Tuning a minibinder against a tubulin-specific chaperone

The starting design is a 64-residue, three-helix minibinder that sits against the helices of tubulin-specific chaperone A-like isoform X1, from Lineus longissimus. Every structure and outcome here is a computed prediction, untested by experiment.

Target sequence: MADTESQQKPDADKVKKIRIQTGVLKRVAKEKLSYAKQAEKETEQLQKMEADSSKCEHDIKLIRNCRDESTNMVRVVGRNLTQAHEKLVGIMREVEDDALVKETEEYKKMLEVLEEAKPALALEPY

Starting binder: SIDEADTDFLISLIKALRTHPDEDEAAVLIEYGVDYAKYGAKNTSSDYYKLMYKRIVERLKALN

This is the structural model for those sequences.
């Protein structure tokens, strides 16, 4: 018996939008966490150097500038992350009634990345 | 200066990669950017730019 129910392939444009925007969210989330970790490390390093009388002012100023840049980048990339998240959520809503799209590996990966991005989204730069 | 132009280019590359639509092309461009920054770090006489290139490498790797 041949297949008695003919199914169309999932909409290729919807699947492509999911794949692209999932990758964007994942990259930006990793970038924000990377800057936050670097800012934390540089803050600890700066505190140690400021307490060590053998460290020169030039080296302290250099690390302070790096810490300040890392802290600023958490804020800047944080805005990009919020925008990427809003865009992906919008795409998720666009396809919420599309059973063929929801069976794709791209859709399943999107749900995984949305969950994985939560720590980065919750991180406050202030 | 050459270092200023190179680091401006690399920062622009990082900005473009955040929203790059193709994962395979993004990976190629990330690797290109990493090699470019490592070359800059190796060839600069500036402690400031050496550190800046190293930070750019870490930012590019975080995108991958």
């Amino acid at each position: 018996m041949a297949d008695t129910e003919s199914q169309q392939k999932p909409d290729a444009d919807k699947v492509k939008k999911i794949r692209i925007q999932t990758g964007v969210l994942k990259r930006v989330a990793k970038e924000k966490l990377s800057y936050a970790k670097q800012a934390e490390k540089e803050t600890e390093q700066l505190q140690k150097m400021e307490a060590d009388s053998s460290k020169c002012e030039h080296d302290i100023k250099l690390i302070r500038n790096c810490r300040d840049e890392s802290t600023n980048m958490v804020r800047v990339v944080g805005r990009n992350l919020t925008q990427a998240h809003e865009k992906l959520v919008g795409i998720m809503r666009e396809v919420e009634d599309d059973a063929l799209v929801k069976e794709t590996e791209e859709y399943k990966k999107m749900l995984e990345v949305l969950e994985e991005a939560k720590p980065a989204l919750a991180l406050e730069p202030y | 200066s050459i270092d200023e132009a190179d680091t401006d280019f690399l920062i622009s590359l990082i900005k473009a990669l955040r929203t790059h639509p193709d994962e395979d092309e993004a990976a190629v461009l990330i690797e290109y950017g990493v090699d470019y920054a490592k070359y800059g770090a190796k060839n600069t006489s500036s402690d400031y730019y050496k550190l800046m290139y190293k930070r750019i490498v870490e930012r590019l790797k975080a995108l991958n």

The binder's first helix and the following turn gather around target Arg27, which hydrogen-bonds to the backbone of Leu17 and His20 and forms a salt bridge with Glu23. Nearby, binder Arg18 pairs with target Glu31. The third helix supplies another contact strip, with Leu51, Arg55, Arg59 and Leu63 reaching from target Leu62 across Tyr35 to Arg27. This design is the current lead as the trials begin.

Trial 1. The substitutions are E23N and R55I. Binder Glu23, in helix 2, pairs with target Arg27, while Arg55, in helix 3, forms salt bridges with target Glu42 and Glu69 and hydrogen bonds with Ser70 and the Cys66 backbone. This binder is a weaker predicted hit than the current lead, with no reliable pose. Both changes remove a charge that had a partner, so either could be responsible.

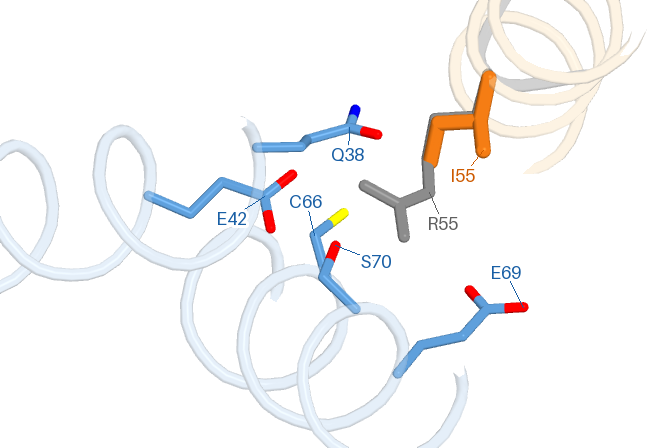
R55I, overlaid on the earlier pose near target Glu42, Cys66, Glu69 and Ser70, with the old side chain gray, the new one orange and target residues blue. Dashes in these pictures mark polar contacts in a single prediction; the discussion ignores those that don't recur across predictions.

Trial 2. R18N comes with A26D. Binder Arg18, in helix 1, rests against target Val28 and pairs with Glu31; Ala26, in helix 2, only grazes target Arg27. Predicted binding goes down, and the placement becomes uncertain. Asparagine lacks arginine's reach and charge, though the aspartate may also contribute.

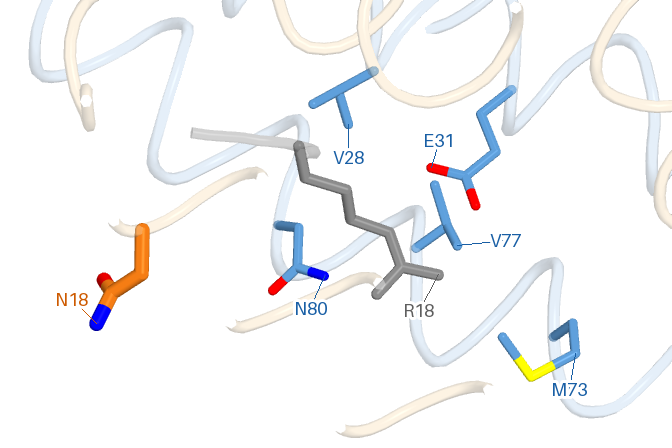
R18N, overlaid on the earlier pose near target Val28 and Glu31.

Trial 3. R18Y alone replaces the arginine lying against target Val28 and Glu31. In terms of predicted binding, it is a step backward, without a dependable pose. Tyrosine offers packing surface but no positive charge, which suggests that bulk cannot replace the salt bridge.

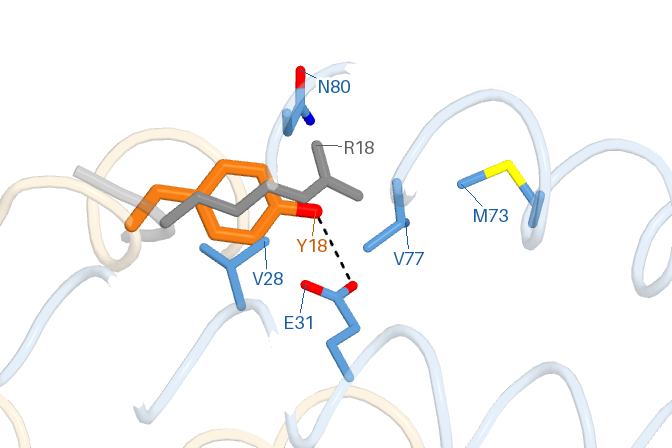
R18Y near target Val28 and Glu31.

Trial 4. R55K changes the binder residue that links target Glu42, Cys66, Glu69 and Ser70. Modelled binding suffers, and no convincing pose emerges. Lysine keeps the charge, but its single amino group probably cannot serve as many partners as arginine's broad guanidinium group.

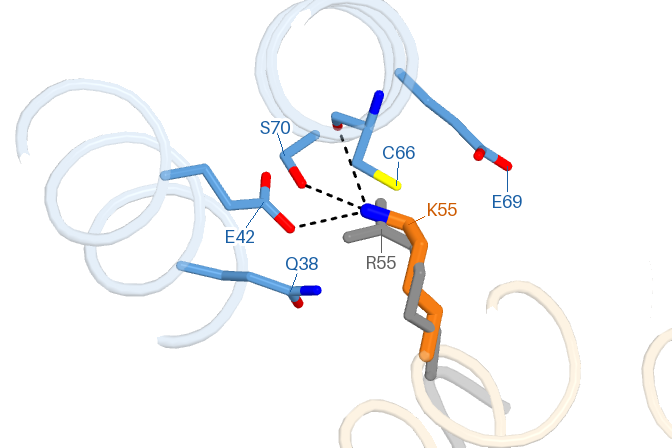
R55K near target Glu42, Cys66, Glu69 and Ser70.

Trial 5. H20W alters the binder's first loop, where the histidine's backbone hydrogen-bonds to target Arg27. The variant is a stronger predicted hit and becomes the current lead. Tryptophan keeps that bond and adds no steady contact, so the contacts leave the gain unexplained.

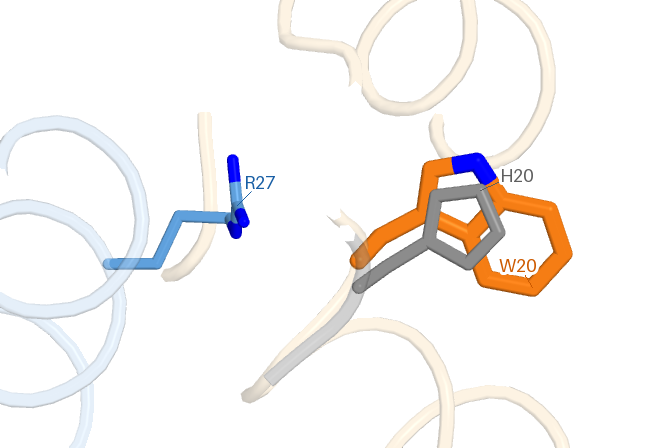
H20W beside target Arg27.

Trial 6. A26V comes with E58D. Binder Ala26 brushes target Arg27, and Glu58, in helix 3, brushes target Ser34. Predicted binding goes up, and both substitutions are kept. Val26 now packs against Arg27, while Asp58 has no steady partner. Valine's extra carbons may support the arginine's long side chain, but the pair shares the credit.

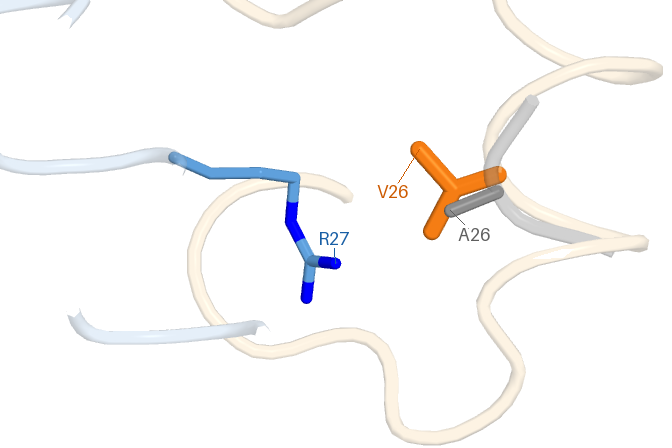
A26V beside target Arg27.

Trial 7. R18K and R59K swap two binder arginines for lysines. Arg18 contacts target Val28 and Glu31; Arg59 packs against and hydrogen-bonds to target Tyr35, and now also pairs with Glu69. For predicted binding, this is a large step backward, with no trustworthy pose. Both charges survive, so side-chain shape or hydrogen bonding probably matters at one or both sites.

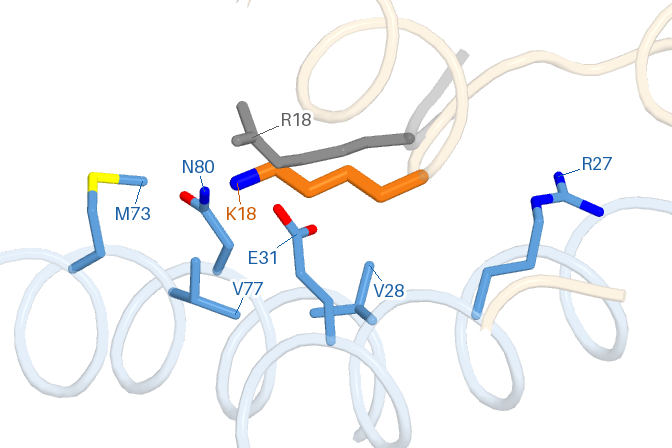
R18K near target Arg27, Val28 and Glu31.

Trial 8. L17S and P21I flank the end of the binder's first helix. Leu17 bonds through its backbone to target Arg27, and Pro21 rests on target Ile20. Modelled binding suffers badly, and the pose is unresolved. Losing leucine's bulk or proline's rigidity might loosen the turn that receives Arg27.

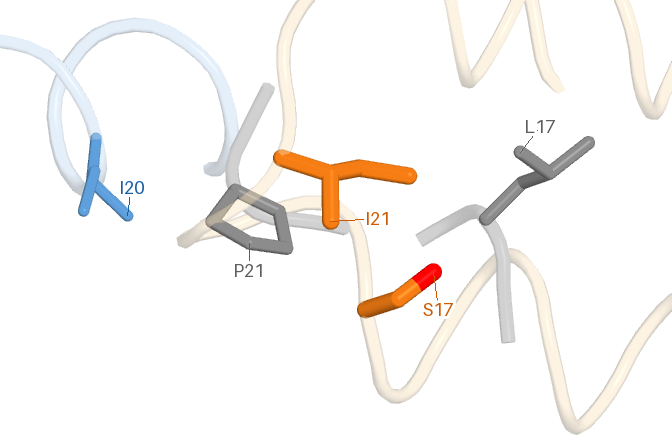
L17S and P21I, overlaid on the earlier pose with target Ile20.

Trial 9. L17F and E23M change two binder partners of target Arg27, one bonding through its backbone and the other through its charge. The result is a far weaker predicted hit with no reliable placement. Methionine cannot form the salt bridge, and phenylalanine may crowd the turn; their effects cannot be separated.

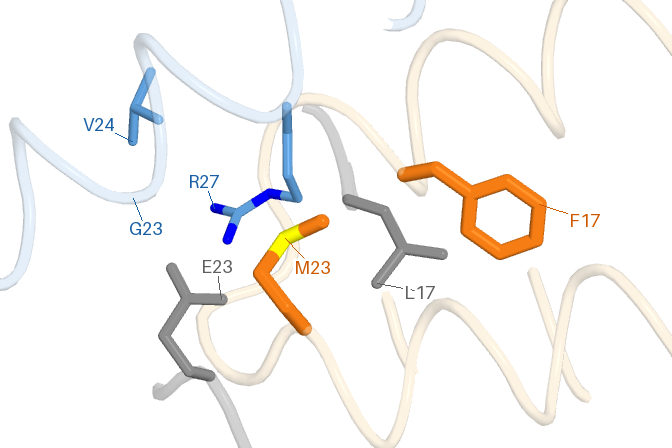
E23M and L17F, overlaid on the earlier pose near target Gly23, Val24 and Arg27.

Trial 10. D47K and N64S lie at opposite ends of the binder's third helix. Asp47 has no steady target contact, and the terminal Asn64 bonds through its backbone to target Lys30. Predicted binding rises, and both join the current lead. Lys47 forms a new salt bridge with target Asp59, while Ser64 keeps the backbone bond. Turning a like charge into an opposite one is a plausible reason, although neither change is tested alone.

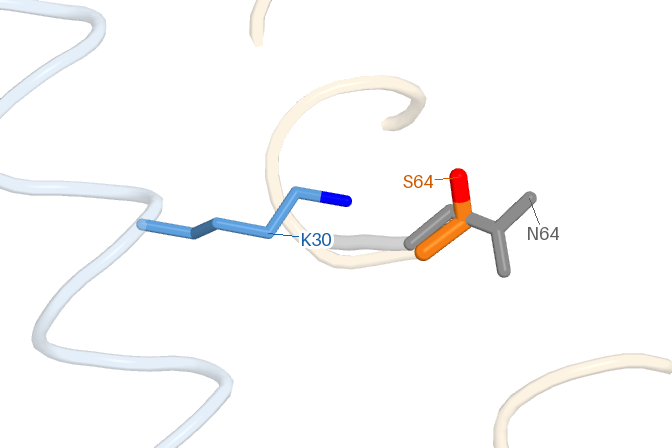
N64S beside target Lys30.

Trial 11. R18E comes with L51I. Binder Arg18 now touches target Asn80 as well as Val28 and Glu31, and Leu51 packs against target Leu62 and Cys66. In terms of predicted binding, the pair is a major setback, leaving no dependable pose. Glutamate would likely repel Glu31, and isoleucine's different branching may also fit poorly.

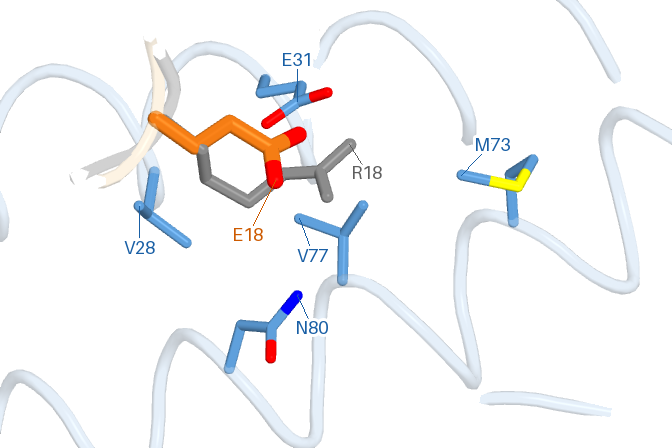
R18E, overlaid on the earlier pose near target Val28, Glu31 and Asn80.

Trial 12. The substitutions are A27K and R59P. Binder Ala27, in helix 2, has no steady target contact; Arg59 lies against target Tyr35 and pairs with Glu69. Modelled binding improves, and both are carried forward. Lys27 finds no steady partner, while Pro59 gives up the salt bridge but still packs on Tyr35. Binder Arg55, Ala62 and Leu63 gain packing against target Gln38, Lys30 and Arg27, respectively. Proline often bends a helix and may settle this one closer to the target, though Lys27 could contribute too.

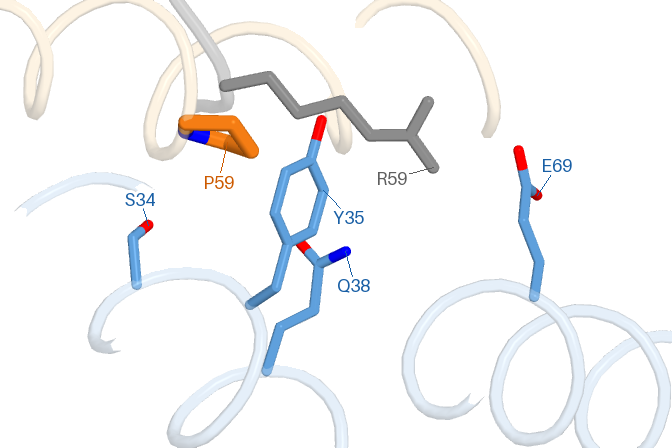
R59P near target Ser34, Tyr35, Gln38 and Glu69.

Trial 13. K15V comes with E23D. Binder Lys15, in helix 1, has no steady target contact, while Glu23 pairs with target Arg27. This is a much weaker predicted hit, and its pose is uncertain. Aspartate may be too short for the pairing, or valine, a poorer helix former, may unsettle helix 1.

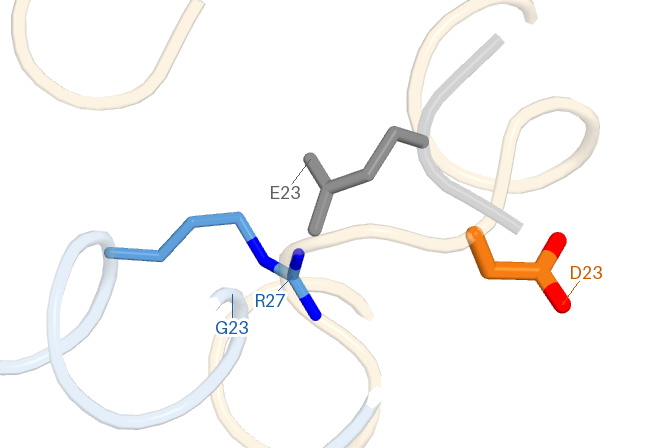
E23D, overlaid on the earlier pose near target Gly23 and Arg27.

Trial 14. K15V is now paired with E31D, in the binder's second helix. Neither original residue holds a steady target contact. Predicted binding drops sharply, with no convincing pose. Lost contacts cannot explain this, but both replacements favor helices less and might weaken the fold.

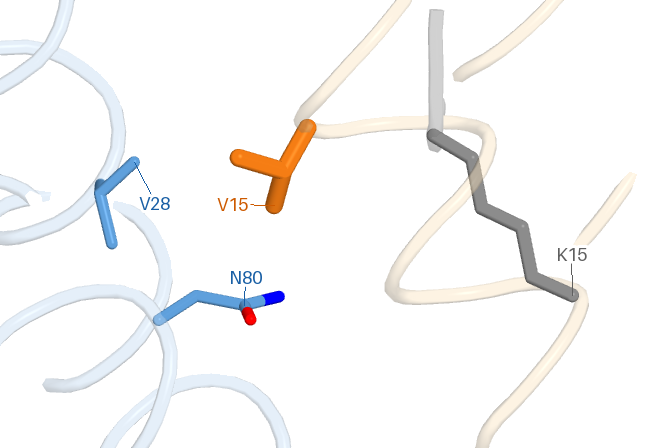
K15V near target Val28 and Asn80.

Trial 15. E23D alone shortens the binder's acidic partner for target Arg27 by one carbon. For predicted binding, it is a large step backward, again without a reliable pose. This substitution is therefore enough to account for trial 13, and it suggests that reach matters here as well as charge.

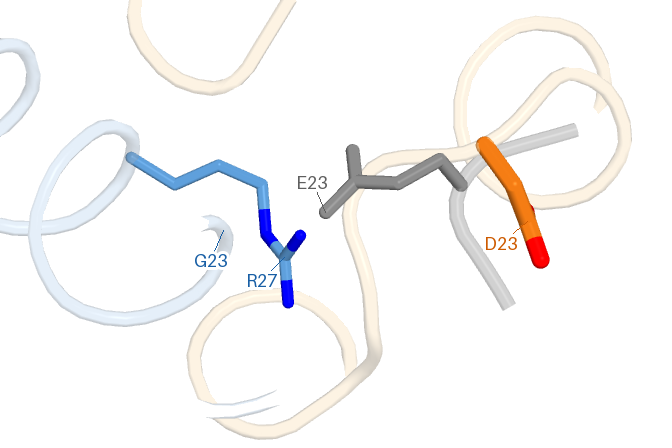
E23D, overlaid on the earlier pose beside target Gly23 and Arg27.

Trial 16. V28E changes a residue in the binder's second helix that has no steady target contact. Modelled binding suffers greatly. Glu28 gains no steady partner, and the pose shifts: binder Leu17 and Glu23 lose their bonds to target Arg27, and Arg18 leaves target Val28. The valine may help hold the binder's helices in position, a job poorly suited to a charged side chain.

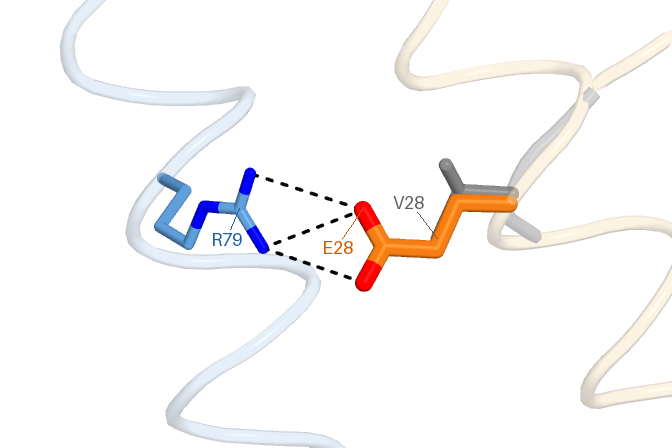
V28E near target Arg79, with the old binder overlaid on the new pose.

Trial 17. Y32F and Y53F remove hydroxyl groups from binder helices 2 and 3, where neither tyrosine steadily contacts the target. The predicted hit is comparable to the current lead, which stays unchanged. The phenylalanines also make no steady contact, and keeping the rings probably preserves any internal packing.

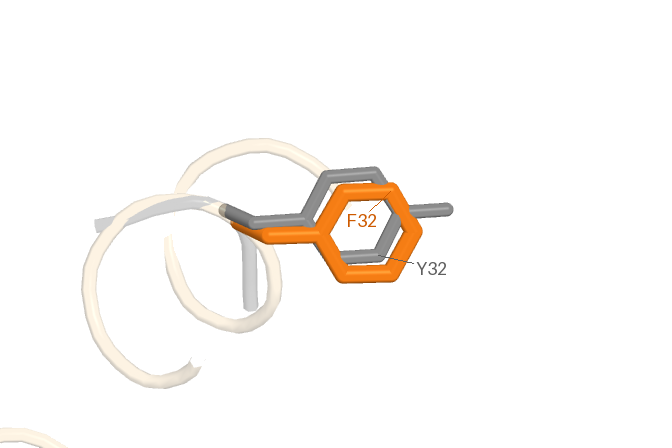
Y32F, with no target residue close enough to draw.

Trial 18. A16Q comes with E23D. Binder Ala16, in helix 1, has no steady target contact, and Glu23 pairs with target Arg27. Predicted binding falls steeply. Asp23 does reach Arg27, but in a different pose, where Gln16 only skims target Val24, Val28 and Asn80. Aspartate can thus form the bridge, though perhaps only by giving up the current lead's alignment.

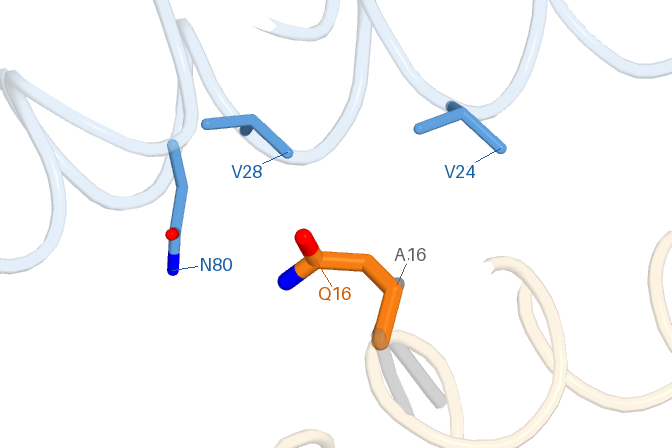
A16Q near target Val24, Val28 and Asn80, with the old binder overlaid on the new pose.

The best design is the one from trial 12, carrying H20W, A26V, A27K, D47K, E58D, R59P and N64S. It is predicted to bind far better than the start, with a confidently modelled interface.

Final binder: SIDEADTDFLISLIKALRTWPDEDEVKVLIEYGVDYAKYGAKNTSSKYYKLMYKRIVDPLKALS

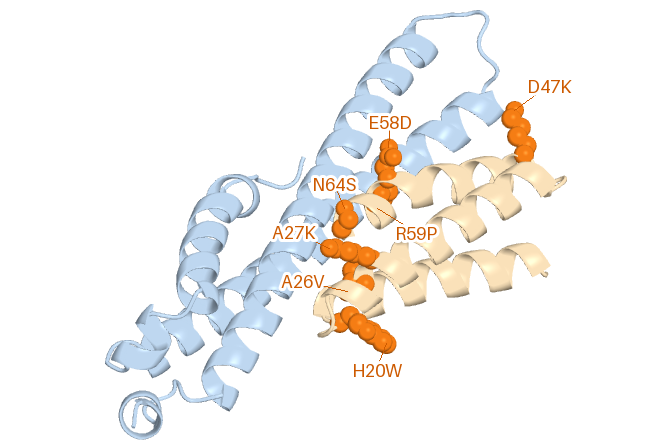
The final complex, with the target pale blue, the binder pale orange and side chains that differ from the start as orange spheres.

The predictions favor a binder that surrounds target Arg27, with backbone hydrogen bonds from positions 17, 18 and 20, a glutamate at 23, and nonpolar packing from Val26 and Leu63. Tryptophan is preferred to histidine at binder position 20. The target's acidic residues call for positive partners: binder Arg18 for Glu31, Arg55 for Glu42 and Glu69, and probably Lys47 for Asp59.

Nonpolar contacts complete the favored interface, with binder Pro21 on target Ile20, Tyr48 and Leu51 on Leu62, and Pro59 on Tyr35. Binder Ala62 and the backbone of Ser64 meet target Lys30.

The predictions argue against replacing binder Arg18, and against assuming that the same charge will do the same job, as with lysine at 55 or aspartate at 23. They also favor keeping binder Val28 over an acidic replacement, even though it makes no steady contact with the target.